Biochemist: The target is a GyrI-like domain-containing protein from Bacillales.

Target sequence: MHRRLSDIPSVVSPEILLGLSYHAKLGGKGFTHYAAVKVANINKIPDHMVSLSVPKLTYAQTEHNKGQSVKHSYDNLYEWIRNEGYQENNVDGLTHFEQYPMKQDPYDTDPEFTILVPVTK

Starting nanobody, numbered sequentially along the chain: QVQLQESGGGLVQAGGSLTLSCAVSGLTFSNYAMGWFRQAPGKEREFVAAISLLFGTTYYTDSVKGRFTISRDNAKNTVFLQMNSLKPEDTAVYYCAAARYPPLGPVSKEEDFDYWGQGTQVTVSS

In silico complex, binder last:
Amino acid sequence: MHRRLSDIPSVVSPEILLGLSYHAKLGGKGFTHYAAVKVANINKIPDHMVSLSVPKLTYAQTEHNKGQSVKHSYDNLYEWIRNEGYQENNVDGLTHFEQYPMKQDPYDTDPEFTILVPVTK
Amino acid sequence: QVQLQESGGGLVQAGGSLTLSCAVSGLTFSNYAMGWFRQAPGKEREFVAAISLLFGTTYYTDSVKGRFTISRDNAKNTVFLQMNSLKPEDTAVYYCAAARYPPLGPVSKEEDFDYWGQGTQVTVSS
Repeated sequence: MHRRLSDIPSVVSPEILLGLSYHAKLGGKGFTHYAAVKVANINKIPDHMVSLSVPKLTYAQTEHNKGQSVKHSYDNLYEWIRNEGYQENNVDGLTHFEQYPMKQDPYDTDPEFTILVPVTK
Repeated sequence: QVQLQESGGGLVQAGGSLTLSCAVSGLTFSNYAMGWFRQAPGKEREFVAAISLLFGTTYYTDSVKGRFTISRDNAKNTVFLQMNSLKPEDTAVYYCAAARYPPLGPVSKEEDFDYWGQGTQVTVSS
């Protein structure tokens, strides 16, 4: 994705890399994960890329900082969702996504990122 | 029942090579990041290598960079660790492990892995 960023027209937030996860998609043939950037429109799709449309949703989110356990960051977020009376809202099978700084070293073994889980009350 | 089964360990001379394999069953293999850890006698278990879910990006602890290569074969539900230029300090029990999260980045902390193999011994003689 880093090398291909300039190939993508209409990028809204070039400083953010998205990791989308579709774990509970009904009728799917296995897992689907996407690395993506947000765009304003879908006029041209670069070679070997696809477009995804994500509806406007409400998210519970948390920041995962360097040195923290990834599993604990996820566990804490899902516990907060339950304790606050929210429910997961897995529209089109989207279970969660992550936001990474585009400038972060892609080989860093201890990255920072934001975790987002779609929710409803 | 989730099972991770390591194989390929053994005795090898310094400068030699070994390939470790980890056969995985009881889970949807392609949904898991995979990693290798090792534990030398009297030491804590330490991170060696991981391969991420997206793009199969590989990550290594500094002491094995350039010598070890992690790879995966989703058709065979198997993760590999190719170990070249082995040193006596590489002597350890090697464990494979599987983690659900994160979809894009690495996991390198022991507590982040949900499932563990039983380990295979690698001994590097001087």

Structural biologist: All structures and effects here are predicted; none comes from a binding measurement.

Biochemist: Is Y101E, in the binder's CDR3, expected to increase affinity for the target?

Structural biologist: Yes, an increase is expected. Tyrosine lies against target Y74 and H96, whereas glutamate hydrogen-bonds to target S21 and H33 and touches F31. Giving those polar side chains a partner probably helps. This becomes the parent sequence.

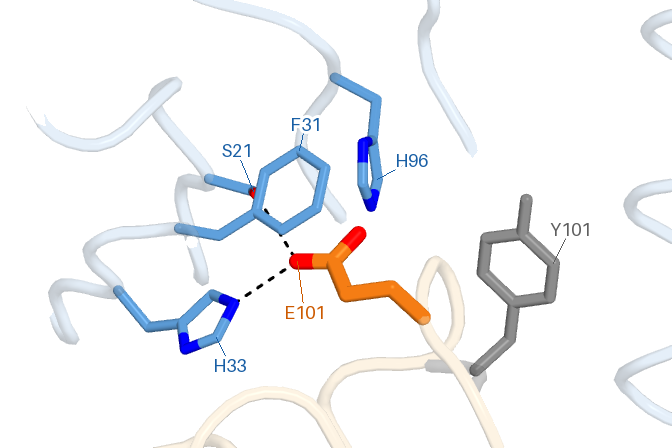
Y101E near target S21, F31, H33 and H96, with the old side chain gray, the new orange and target residues blue. Dashes in these pictures mark polar contacts in a single prediction; only those that persist from model to model count as bonds in the text.

Biochemist: Is complex formation favoured or disfavoured by L53I with D112I?

Structural biologist: Strongly disfavoured in the prediction, with no reliable docking. In the parent, CDR2's L53 touches target H33, while CDR3's D112 hydrogen-bonds to target S69 and the backbone of V70 and K71. Isoleucine's side chain cannot make those bonds, a plausible cause, though L53I may contribute.

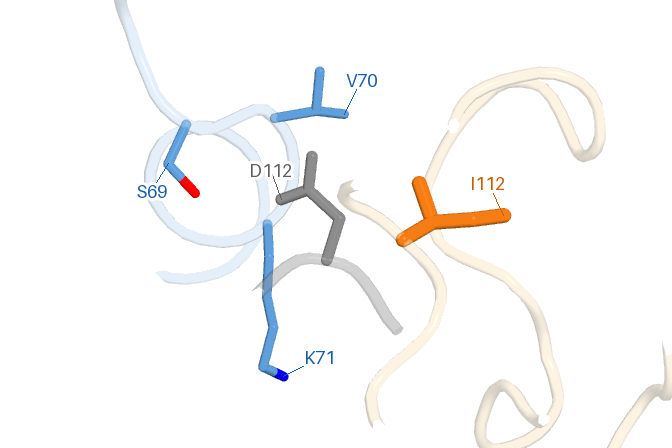
D112I beside target S69, V70 and K71.

Biochemist: Tell me whether G105M affects how the binder binds.

Structural biologist: It seems to: predicted binding weakens sharply, and no dependable complex emerges. This CDR3 glycine hydrogen-bonds through its backbone to target Y100. Methionine may not fit, or may prevent a backbone shape that glycine allows.

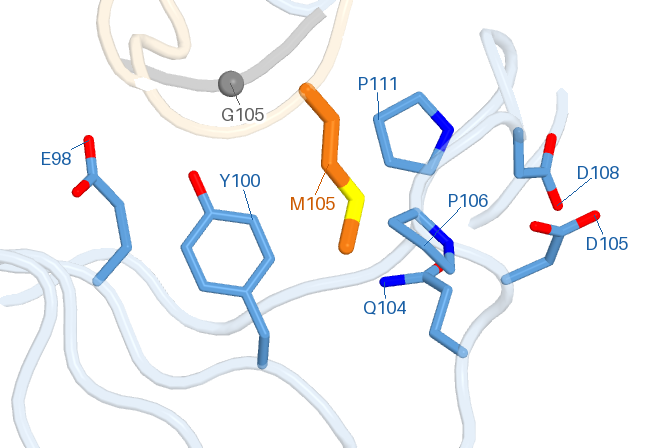
G105M near target Y100, P106 and P111.

Biochemist: Should L54F with Y59F, both in CDR2, raise affinity?

Structural biologist: No; a large decrease is expected. Binder residue 54 keeps target A35 but trades G19 for Y34. Residue 59 keeps target Y107 and D108 but loses T109. These modest changes don't explain so large a drop.

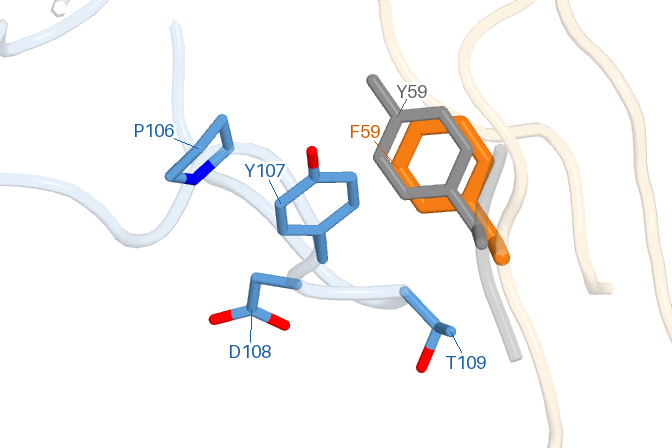
Y59F beside target Y107, D108 and T109.

Biochemist: Do L53R, E101Y and P103T together favour the complex?

Structural biologist: They are predicted to disfavour it. Binder R53 still touches target H33, and Y101 returns to target Y74 and H96, giving up glutamate's hydrogen bonds. CDR3 residue 103 leaves target V70 and Y74 to hydrogen-bond with S21, H96 and E98. The binder shifts, and its P102 loses a backbone bond to target H96. The new bonds apparently don't repay the losses.

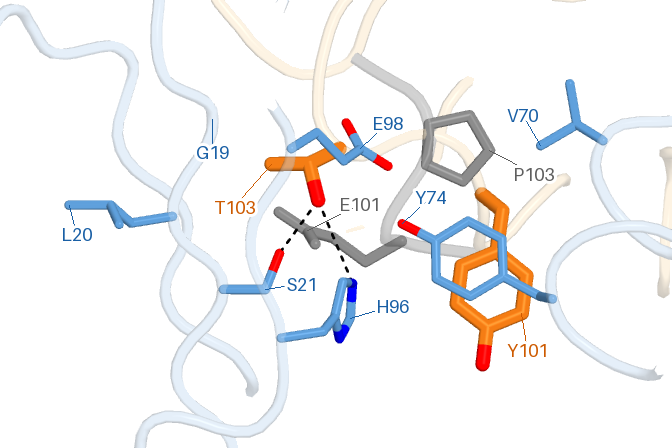
P103T and E101Y among target S21, Y74, H96 and E98.

Biochemist: Does P103I alone affect binding?

Structural biologist: It seems to: modelled binding is much weaker. Isoleucine touches the same target residues as proline, V70 and Y74. Binder P106 loses target T109, though CDR2 gains contacts. Proline's rigidity may support this loop arrangement, but the contacts don't settle it.

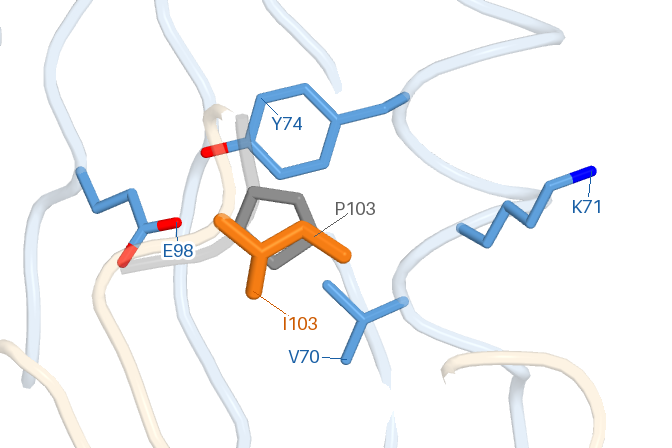
P103I near target V70 and Y74.

Biochemist: Is the combination Y59F, P103I and F113V expected to increase affinity?

Structural biologist: Yes, an increase is expected. The binder repositions, and I103 now sits against target G19, L20, H33 and E98, with a backbone bond to E98. CDR3 residue 113, previously without a lasting contact, makes a backbone bond to target K71. Binder F59 retains tyrosine's partners. Since P103I alone does badly, its value seems to depend on the accompanying mutations. All three enter the parent sequence.

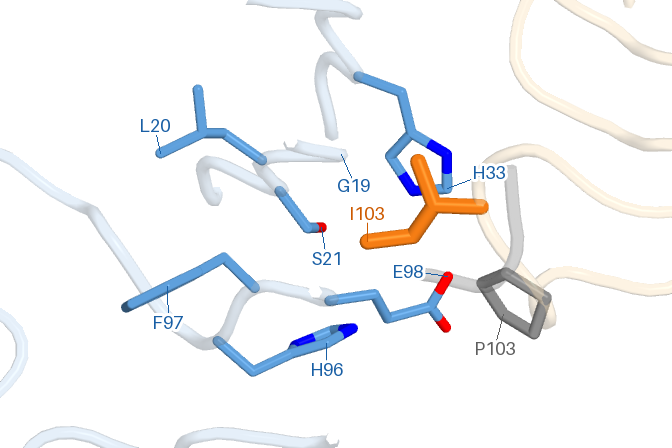
P103I among target G19, L20, H33 and E98.

Biochemist: Is complex formation favoured by R100N, E101D and L104D, all in CDR3?

Structural biologist: Disfavoured, by prediction. Binder R100 loses target F31, and E101 loses target Y74 and H96; their shorter replacements only graze K71 as the binder moves. L104 covers target L17, G19, A35 and Y100, while aspartate finds no stable partner. A charge probably suits that largely nonpolar patch poorly, although the mutations aren't separated.

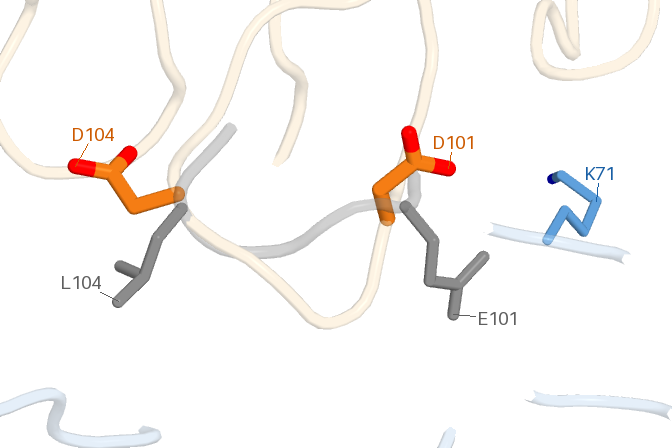
L104D and E101D, shown with target K71.

Biochemist: Tell me whether F59L, I103L and E111T affect binding.

Structural biologist: They seem to: predicted binding falls steeply, leaving no trustworthy placement. In the parent, binder F59 lies along target Y107 to T109, I103 meets the target's strands, and CDR3's E111 touches target S69. The leucines stay hydrophobic but alter shape, which may matter; no one mutation can be blamed.

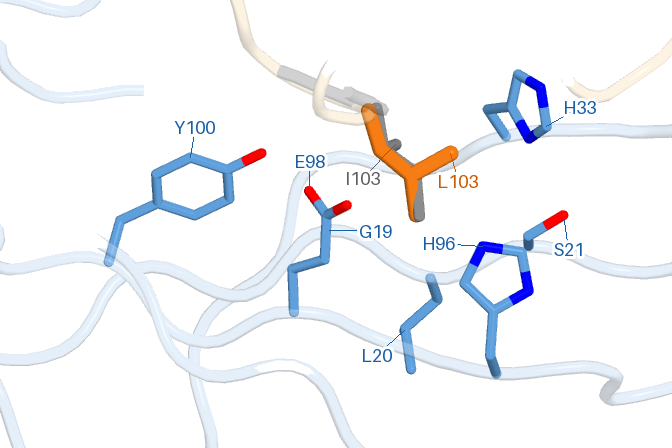
I103L near target G19, L20, H33 and E98.

Biochemist: Should Y32S, L54I and T58L increase affinity?

Structural biologist: No; a large decrease is expected. CDR1 residue 32 loses target F31 along with its ring. Binder residue 54 goes from grazing target H33 to contacting G19, H33 and Y34, while 58 stays marginal at Y107. The binder shifts, and its residues 100 to 102 lose target F31, Y74 and V70. The CDR2 gain may come at CDR3's expense.

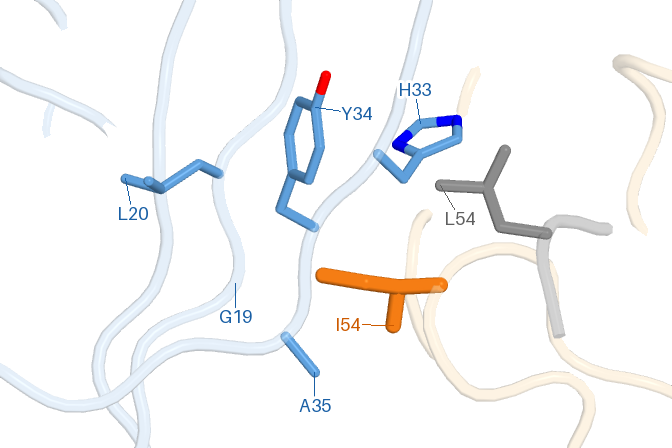
L54I beside target G19, H33 and Y34.

Biochemist: Is the complex favoured or disfavoured by F55Y with T58I, in CDR2?

Structural biologist: It is computed to be disfavoured. Binder residue 55 keeps target A35 but loses M1, and 58 still only brushes target Y107. Binder Y32 also loses target F31, and E101 its bond to target H96, so the cost may be indirect.

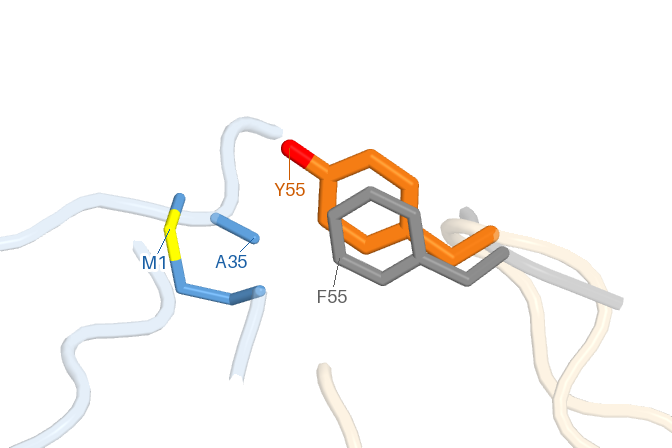
F55Y near target M1 and A35.

Biochemist: Does I103A affect binding?

Structural biologist: It appears to: predicted binding weakens greatly. Alanine keeps the backbone bond to target E98 but loses isoleucine's side-chain contacts. Binder L104 also loses target G19 and A35, and G105 its bond to target Y100. In this arrangement, isoleucine's bulk seems to seat the neighbouring loop residues too.

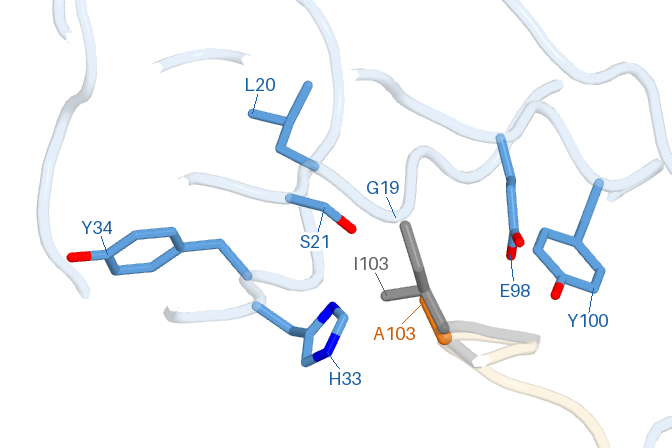
I103A among target G19, L20, H33 and E98.

Biochemist: Are N31D, E101D and D112L expected to raise affinity?

Structural biologist: No; a large decrease is expected, and the binder cannot be placed with confidence. In the parent, CDR1's N31 hydrogen-bonds to the backbone of target F31, E101 to target H96, and D112 to target S69, V70 and K71. Losing aspartate's bonds is again a suspect, though again not isolated.

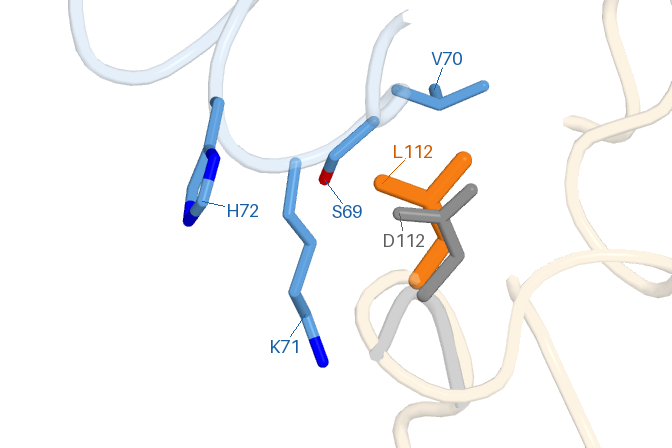
D112L beside target S69, V70 and K71.

Biochemist: Do T28I and P102S favour complex formation?

Structural biologist: They strongly disfavour it in the model. CDR1 residue 28 goes from no lasting contact to skimming target K29 and G30. CDR3's P102 rests against target V70 and F113, whereas serine hydrogen-bonds to target Y100. Binder contacts with target F31 and H33 also go. One new bond seems a poor substitute for proline's nonpolar fit and stiffness.

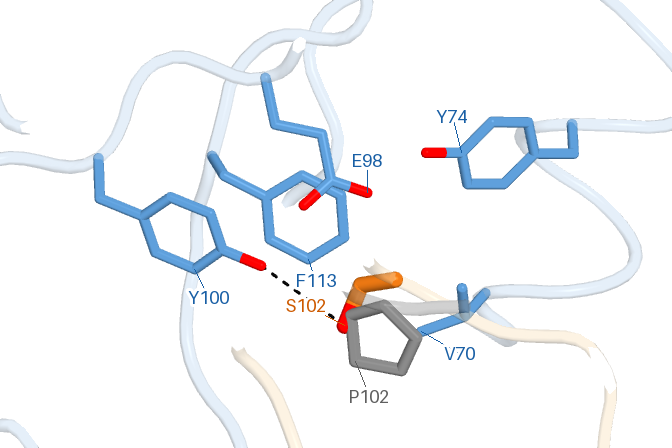
P102S near target V70, Y100 and F113.

Biochemist: Tell me whether F55G with E101Y affects binding.

Structural biologist: It seems to: predicted binding improves. Binder residue 55 gives up target M1 and A35, and 101 keeps target Y74 but loses the H96 bond. Meanwhile binder N31 gains target H33, I103 gains S21, and L104 adds a backbone bond to E98. CDR3 may settle better, though neither mutation alone can be credited. Glutamate's earlier advantage at 101 may belong to the earlier arrangement. Both mutations join the parent sequence.

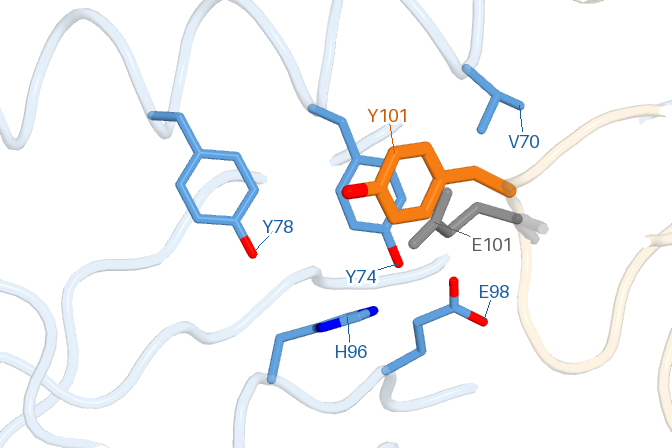
E101Y near target Y74 and H96.

Biochemist: Is N31D with L104Y expected to increase affinity?

Structural biologist: No; a decrease is expected. Binder D31 keeps the backbone bond to target F31 but trades H33 for G30. Binder Y104 retains target L17 and A35, yet loses G19 and the backbone bond to Y100. The larger ring may fit less closely than leucine, though N31D could share responsibility.

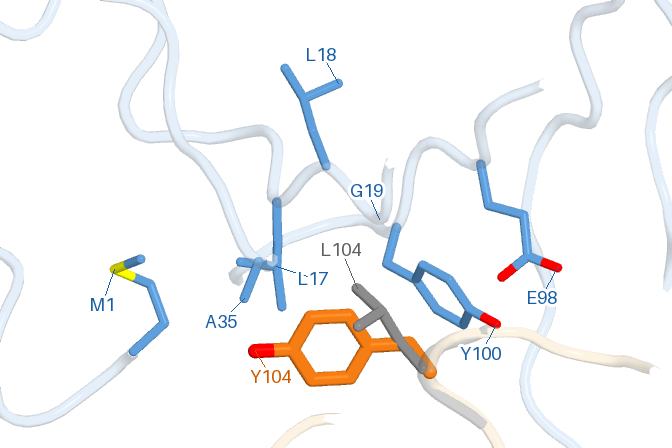
L104Y among target L17, G19, A35 and Y100.

Biochemist: Which candidate is best overall?

Structural biologist: The one carrying F55G, Y59F, P103I and F113V, with tyrosine restored at 101. It is predicted to bind far better than the start, through a confidently modelled interface.

Its sequence: QVQLQESGGGLVQAGGSLTLSCAVSGLTFSNYAMGWFRQAPGKEREFVAAISLLGGTTFYTDSVKGRFTISRDNAKNTVFLQMNSLKPEDTAVYYCAAARYPILGPVSKEEDVDYWGQGTQVTVSS

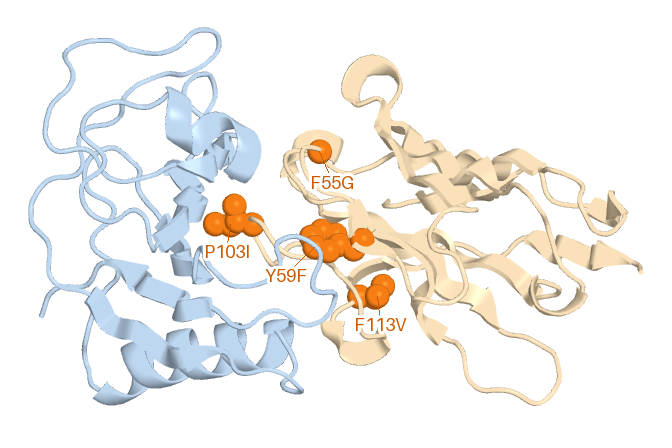
The final complex, target pale blue and binder pale orange, with side chains that differ from the start as orange spheres.

Biochemist: What does this target want from a binder?

Structural biologist: The predictions favour an interface led by CDR3. Binder P102 meets target V70 and F113, while I103 and L104 supply aliphatic bulk against the strands around G19, H33 and A35. Glycine suits 105, and the backbone from 103 to 105 bonds to target E98 and Y100. Position 101 takes glutamate or tyrosine, depending on context.

On the polar side, they favour keeping binder D112 for target S69 to K71, D114 for a salt bridge to K71, and N31 for the F31 backbone. In CDR2, they favour leucines at 53 and 54 near target H33 and an aromatic ring at 59 along Y107 to T109; 55 can do without a side chain.

The clearest things to avoid are methionine at 105 and alanine at 103. Hydrophobic replacements at 112, serine at 102, and aspartate or tyrosine at 104 also look unfavourable, though each appears only alongside other mutations.